# Side chains at the interface between a minibinder and YusO

Our target was YusO, a putative bacterial helix-turn-helix transcriptional regulator: MRIYLKRKFLDAGLKTSPGQLGVLFILKKDGLCSMSYLSNLLEADNSSITRTVDRLEKSGLAKRVLNEKDRREFHVEITAEGIKETLKAKSVIASANKFIEENISAEKLMIFAEVLDSLNKLLRDEKGKS

We began with this 87-residue minibinder: MTEEERRERIRLRGLGFLAMALSDMLEALADGDPIDDAEENFEDDFTFIASQAIAELGPDDRKMRKIVRQMRRLARAVRRAAEEARQ

In silico complex, binder last:
Amino acid sequence: MRIYLKRKFLDAGLKTSPGQLGVLFILKKDGLCSMSYLSNLLEADNSSITRTVDRLEKSGLAKRVLNEKDRREFHVEITAEGIKETLKAKSVIASANKFIEENISAEKLMIFAEVLDSLNKLLRDEKGKS
Amino acid sequence: MTEEERRERIRLRGLGFLAMALSDMLEALADGDPIDDAEENFEDDFTFIASQAIAELGPDDRKMRKIVRQMRRLARAVRRAAEEARQ
């Protein structure tokens, strides 16, 4: 999967990693977002989101701003260059979706979902014992 | 195609991506890659996949959020197992 995505990103001329692009799409859709909103939405820890935003800002694709209505934390917005980056990525997303659907049947994925649920019950039981 | 059938297709596709991201992490760990690097690559792929699911299903699709949490818990268990095996 990672080699496939890396090649598709290179062919499309994308400057971002997949995760950075994911945050850009949220910013494009939702506009100005707080750091805590991004963390909660993506179920990611704060340090992971901070690193991603730092990299986007260094690349000029997003910027931190002070929100007048919520001065407790910086907010993040997409730049014009960030919007251009998301437009380049549309074909990569479509190709990736097709790749999964052509190579893994829905039936196998439903079985895997059942296995995942069983594994998670076991992992929760082990955590409770520790 | 019904709306629920469309949503289930999107969830299963997201699960397939997450499974392959975890497979890449396992392969990197088996190859002796630094654990922090393997985890960082997984988290990057995970963020991409989660964001696409949110864009297509909305932030409140409970079945997809369950899948996301389950895969993250499994990835943490994989990292812990790798740490223990290398000690």
């Amino acid at each position: 999967m990672r080699i496939y995505l890396k090649r598709k990103f290179l062919d499309a001329g994308l400057k971002t990693s997949p995760g950075q692009l994911g945050v850009l799409f949220i910013l494009k859709k939702d506009g100005l977002c707080s750091m805590s909103y991004l963390s909660n939405l993506l179920e990611a820890d704060n340090s992971s989101i901070t690193r991603t935003v730092d990299r986007l800002e260094k690349s000029g694709l997003a910027k931190r701003v002070l929100n007048e209505k919520d001065r407790r934390e910086f907010h993040v917005e997409i730049t014009a260059e960030g919007i251009k980056e998301t437009l380049k990525a549309k074909s990569v997303i479509a190709s990736a979706n097709k790749f999964i659907e052509e190579n893994i049947s829905a039936e196998k994925l439903m079985i895997f979902a059942e296995v995942l649920d069983s594994l998670n019950k076991l992992l929760r039981d082990e955590k409770g014992k520790s | 195609m019904t709306e629920e059938e469309r949503r289930e297709r999107i969830r299963l596709r997201g699960l397939g991506f997450l499974a392959m991201a975890l497979s890449d992490m396992l392969e990197a760990l088996a190859d002796g890659d630094p654990i922090d690097d393997a985890e960082e690559n997984f988290e990057d792929d995970f963020t991409f996949i989660a964001s696409q699911a949110i864009a297509e299903l909305g932030p409140d699709d409970r079945k997809m959020r369950k899948i996301v949490r389950q895969m993250r818990r499994l990835a943490r268990a994989v990292r812990r197992a790798a740490e223990e095996a290398r000690q």

Let us walk around the site. The binder's first helix lay against the target's N-terminus and its stretch from Ala96 to Ala113. The second crossed target residues Ser17 to Ile26, and the third reached target Glu43 and the region from Phe112 to Arg124.

Every structure and effect on binding here was computed, so treat them as plausible estimates rather than measurements. Each trial mutated the parent sequence, meaning the best binder up to that point.

## The first helix and its surroundings

The first trial examined Arg13Ile with Leu15Ala. Binder Arg13 had a hydrogen bond to target Asn97, a salt bridge to Glu101 and contact with Ile100, while Leu15 rested on target Phe112 and Ala113. Predicted binding was greatly diminished. Ile13 touched only Glu101, and Ala15 scarcely reached the target. Lost polar bonds and lost packing may both have contributed.

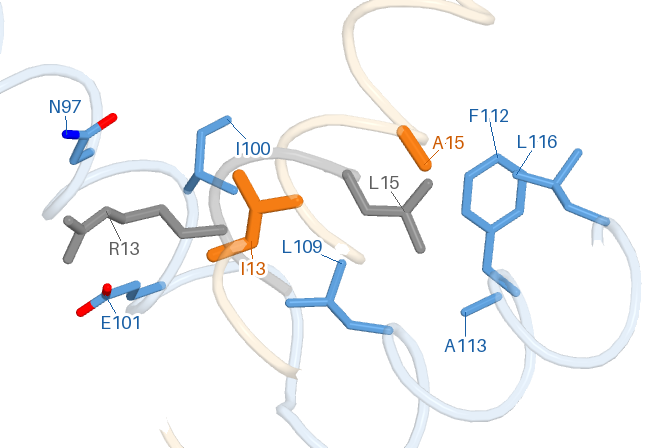
Arg13Ile and Leu15Ala near target Asn97, Glu101 and Phe112, with old side chains gray, new ones orange and target residues blue. Only one of the repeated predictions is pictured each time, with dashes for its possible hydrogen bonds; the text counts only contacts that most of the models share.

Ile35Val changed a second-helix residue with no lasting target contact. The model expected binding to hold. Valine found no partner either, which probably explained the indifference, and the parent sequence stayed.

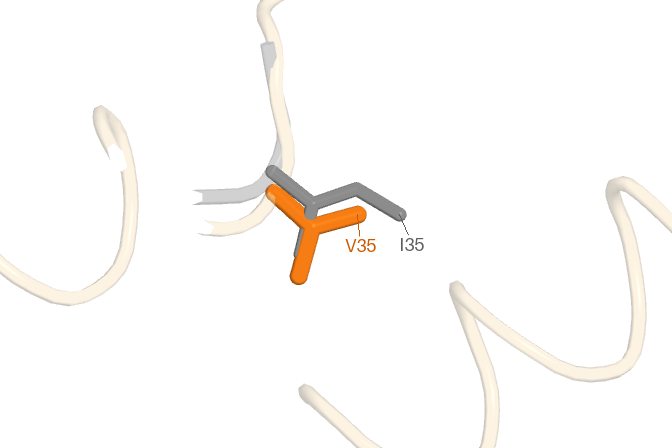
Ile35Val, with no target residue near enough to draw.

## Contacts across the three helices

Asp44Trp and Thr47Gln came together on the second helix. Asp44 had hydrogen-bonded to target Ser17 and the Gly19 backbone, and Thr47 had leaned on target Gly19 and Leu42. Against the parent sequence, the pair was predicted to make a poorer binder. Tryptophan lay against target Ser17 and Pro18 without those bonds, and a new bond from Gln47 to target Ser48 apparently did not compensate.

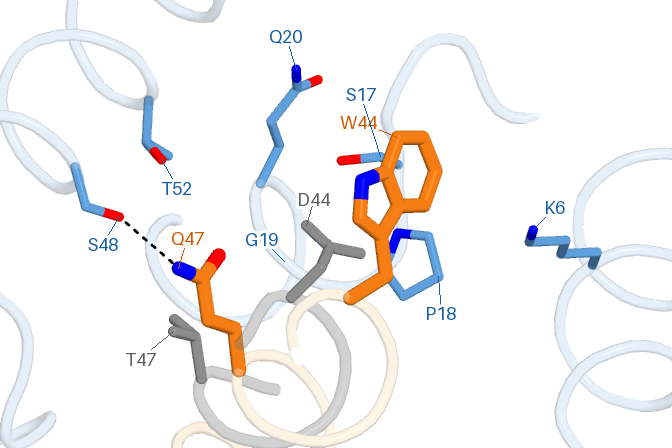
Asp44Trp and Thr47Gln beside target Ser17, Pro18, Gly19 and Ser48.

Lys66Gln replaced a third-helix lysine that formed a salt bridge with target Asp117. Once it was in the sequence, computed affinity was essentially unchanged. Glutamine only grazed Asp117, suggesting that this bridge was worth little.

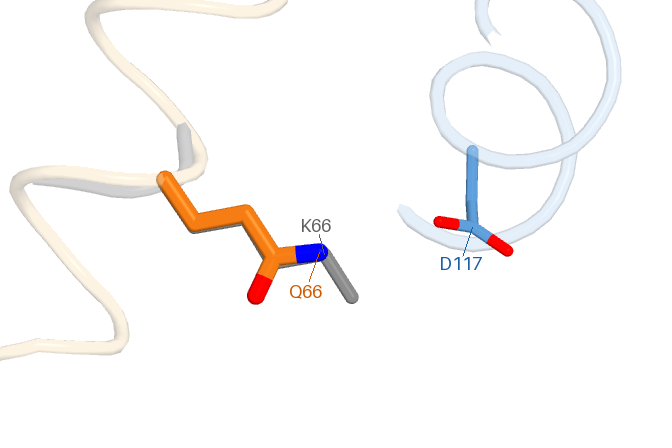
Lys66Gln opposite target Asp117.

Gly16Asp added a side chain where the first helix had just brushed target Ile100, Ile104 and Leu109. The affinity prediction was a decline from the parent sequence. Aspartate pressed on Leu109, and binder Phe17 lost contact with target Ala96 and Asn97. A charge probably fitted badly into this close, oily space.

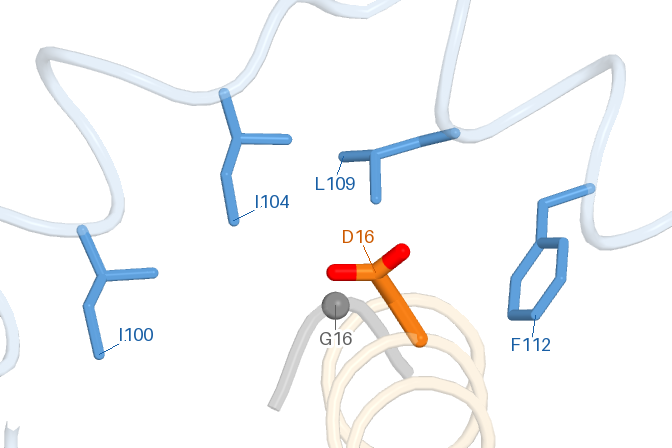
Gly16Asp among target Ile100, Ile104, Leu109 and Phe112.

## Around target Glu101 and the N-terminus

Next came Arg13Val with Asp24Phe. Arg13 had bonded to target Asn97 and Glu101, and Asp24 to the backbone of target Met1 and Arg2. This variant was modelled as a far worse binder than the parent sequence. Val13 kept its neighbours and Phe24 lay on target Arg2, but neither side chain could supply the old polar bonds, a likely cost.

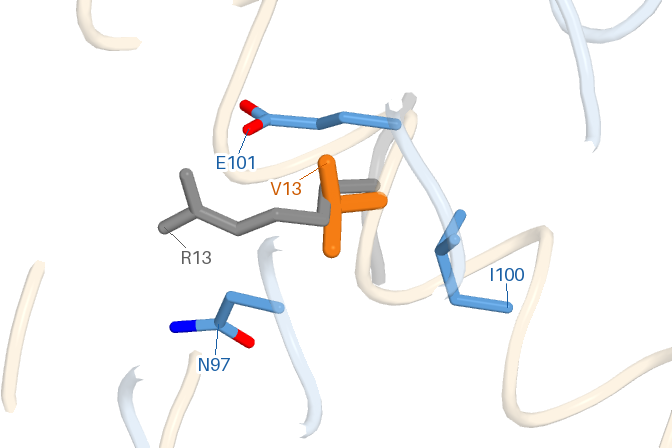
Arg13Val with target Asn97, Ile100 and Glu101.

Arg13Ile was then examined alone, at the same contact with target Asn97, Ile100 and Glu101. Predicted binding was diminished. Isoleucine touched all three but made no hydrogen bond or salt bridge, so arginine's charged tip seemed to matter beyond simple packing.

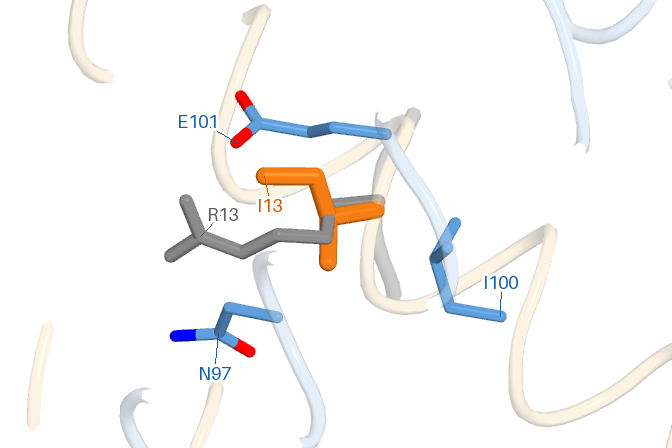
Arg13Ile with target Asn97, Ile100 and Glu101.

Asp24Ile and Ile54Met altered the aspartate bonded to the target's N-terminal backbone and an isoleucine resting on target Leu41. The model expected binding to stay about level. Ile24 lay against target Met1 and Arg2, and Met54 still met Leu41. Those backbone bonds looked dispensable, at least in this pairing. No mutation had yet been carried forward.

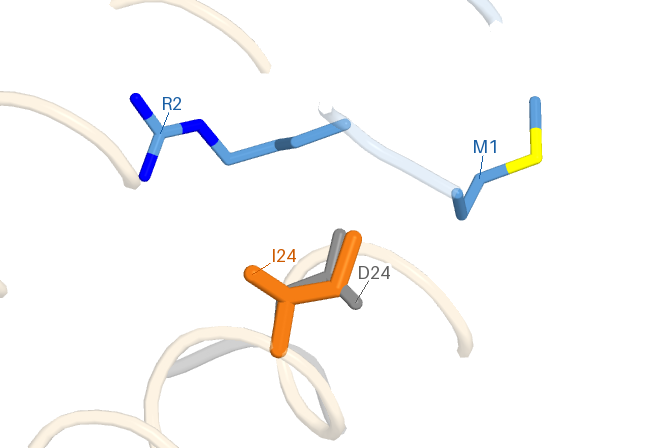
Asp24Ile beside target Met1 and Arg2.

## The middle of the second helix

Asp45Val removed a salt bridge to target Arg2. Against the parent sequence, it was predicted to give a far better binder, and it was carried forward. Valine settled against target Leu5, while binder Phe17 gained target Tyr4 and Leu5, and binder Met20 also reached Tyr4. Removing the charge plausibly let a hydrophobic cluster form.

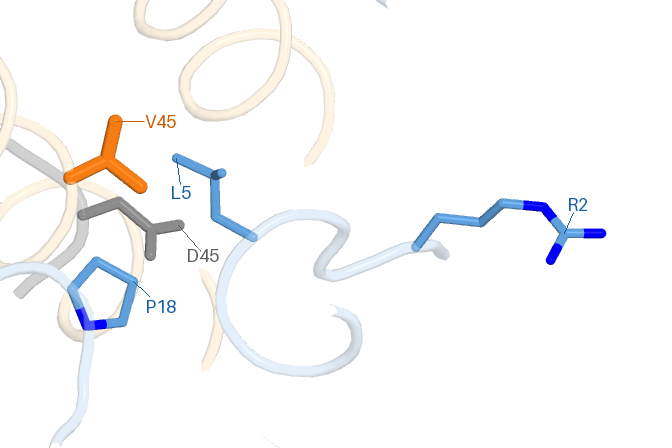
Asp45Val near target Arg2, Leu5 and Pro18.

Next door, Asp44His replaced the aspartate that touched target Pro18 and bonded to Ser17 and Gly19. With histidine in place, expected affinity was much lower. A bond to Ser17 remained, and the two backbones bonded at Gly19, but the side chain's own bond to Gly19 was gone. A small carboxylate probably suited the backbone NH groups at the start of this target helix better.

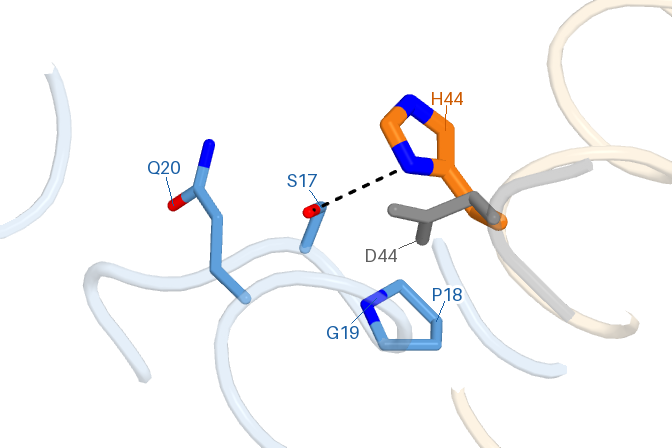
Asp44His against target Ser17, Pro18, Gly19 and Gln20.

## Along the target's C-terminal helix

Leu15Phe enlarged a residue nestled against target Leu109, Phe112 and Ala113. The affinity forecast was a decline from the parent sequence. The ring kept those partners and added target Leu116, but binder Gln70 lost Leu116 and binder Met71 lost Phe112. The extra bulk may have displaced its neighbours.

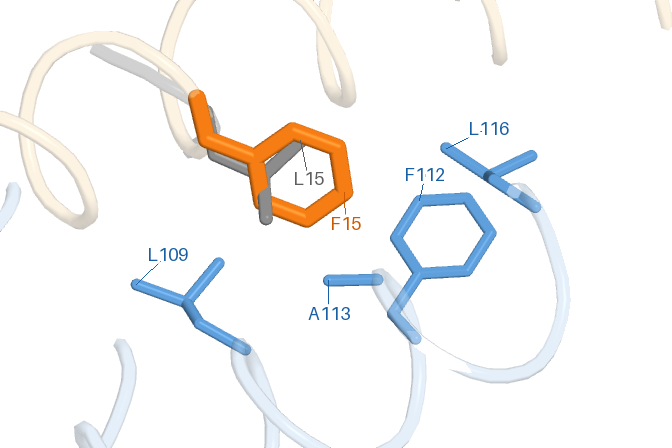
Leu15Phe among target Leu109, Phe112, Ala113 and Leu116.

Gln70Arg changed a residue that touched target Leu116 and Asn120 and hydrogen-bonded to Asp117. The variant was predicted to bind about as well as the parent sequence, and was not kept. Arginine formed a salt bridge with Asp117 while binder Lys66 lost its own, perhaps an even trade.

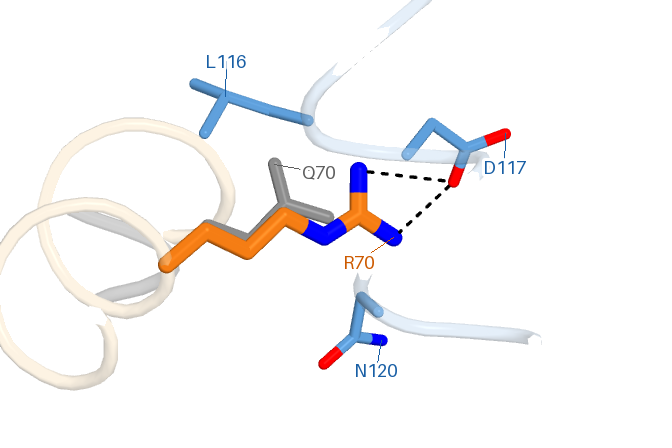
Gln70Arg with target Leu116, Asp117 and Asn120.

## The second helix and its neighbours

Asn41Tyr came with Ile54Gln. Asn41 had touched target Ile3, and Ile54 had sat against target Ile26 and Leu41. When the pair was examined, modelled binding was sharply diminished. Tyr41 bonded to the target's Arg2 backbone, Gln54 lost Ile26, and binder Phe17 parted from target Tyr4 and Leu5. Disturbed hydrophobic packing was a likely cause, though neither mutation could be singled out.

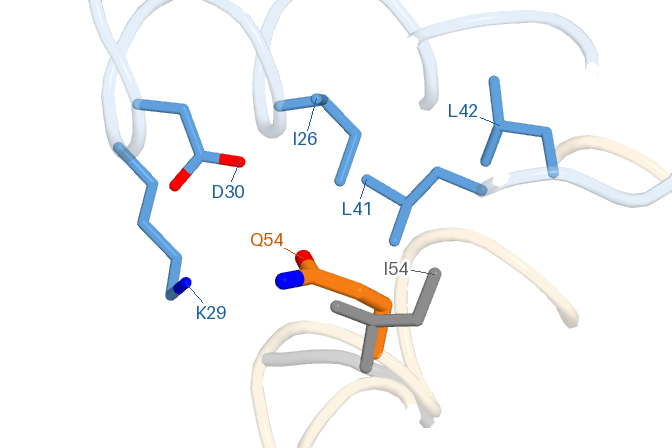
Ile54Gln near target Ile26, Lys29, Leu41 and Leu42.

Asp44Leu returned us to the aspartate bonded to target Ser17 and Gly19. The model expected binding to fall steeply. Leucine hardly met that site and offered no polar group. Like tryptophan and histidine, it lacked the side-chain bond to Gly19, which may have been their shared weakness.

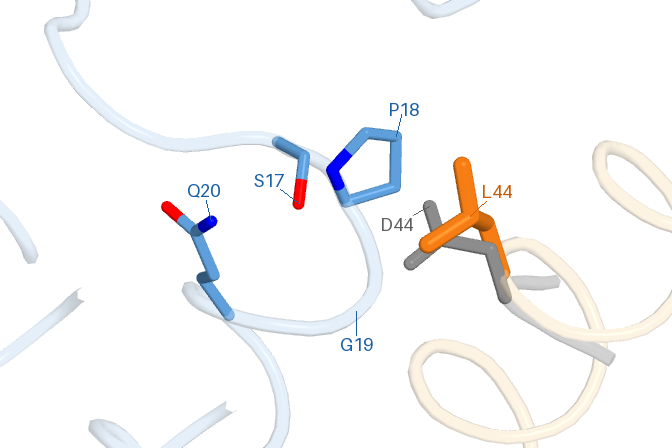
Asp44Leu against target Ser17, Pro18, Gly19 and Gln20.

Now take Phe17Ser with Ala50Ser. Phe17 had spanned target Tyr4, Leu5, Ala96, Asn97 and Ile100, whereas Ala50 had only skimmed target Leu42. Compared with the parent sequence, the pair was predicted to leave a poorer binder. Ser17 retained just a glancing contact with Ile100, and Ser50 behaved like alanine. The missing ring was the likelier explanation, although it was not tested alone.

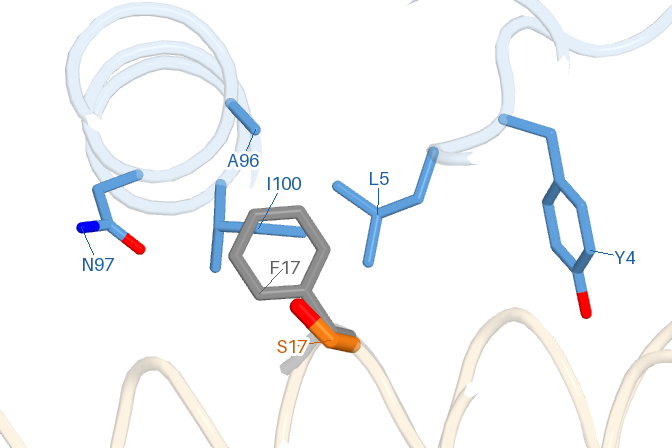
Phe17Ser with target Tyr4, Leu5, Ala96, Asn97 and Ile100.

Ala55Leu and Val68Leu enlarged two residues that had no consistent target partner. Once both were in the sequence, predicted affinity was higher, and both were carried forward. Leu55 reached target Phe25 and Lys29, while Leu68 still had no stable contact. The new packing plausibly helped, but the pair shared the credit.

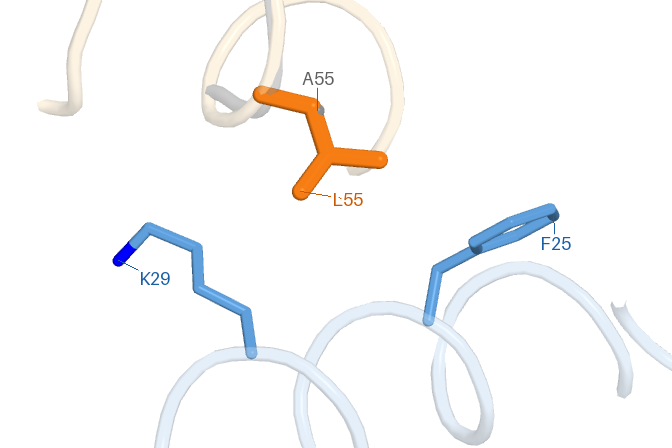
Ala55Leu beside target Phe25 and Lys29.

Val45Thr and Arg72Met changed the valine on target Leu5 and an arginine bonded to the backbone of target Glu43. The computed affinity showed no real departure from the parent sequence, which stayed. Thr45 only brushed Leu5, and Met72 made no lasting contact. The earlier gain at binder position 45 may therefore have owed more to a small, uncharged side chain than to that particular contact.

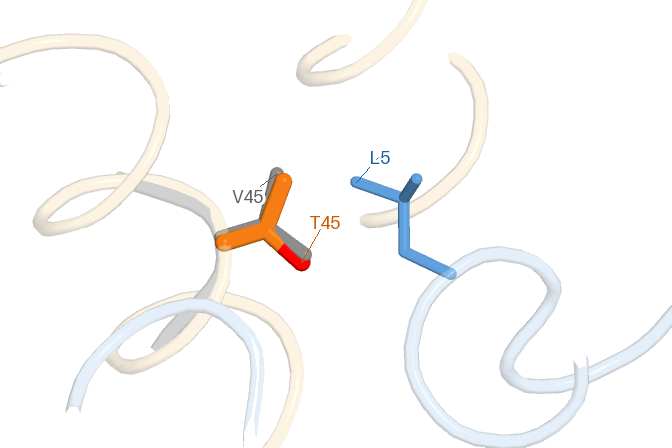
Val45Thr next to target Leu5.

## The whole interface

The best design carried Asp45Val, Ala55Leu and Val68Leu, and was predicted to bind far better than the start, with a confidently modelled interface. Its sequence was: MTEEERRERIRLRGLGFLAMALSDMLEALADGDPIDDAEENFEDVFTFIASQAILELGPDDRKMRKILRQMRRLARAVRRAAEEARQ

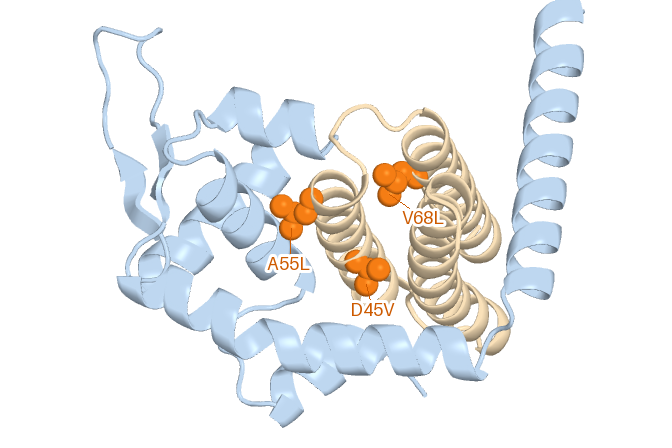
The final complex, with the target pale blue, the binder pale orange and the side chains changed by Asp45Val, Ala55Leu and Val68Leu as orange spheres.

So what did this target want? The predictions favored two polar anchors on the binder: Asp44 for target Ser17 and Gly19, and Arg13 for target Asn97 and Glu101. They favored a small, uncharged residue at 45, either valine or threonine, and leucine over phenylalanine at 15. Paired mutations also supported, less directly, an aromatic ring at 17 and hydrophobic side chains at 54 and 55, facing target Phe25, Ile26 and Leu41.

Binder positions 35, 66, 70 and 72 tolerated the substitutions tried. What the predictions discouraged was aspartate at 16 or 45, extra bulk at 15, and trading either polar anchor for packing alone.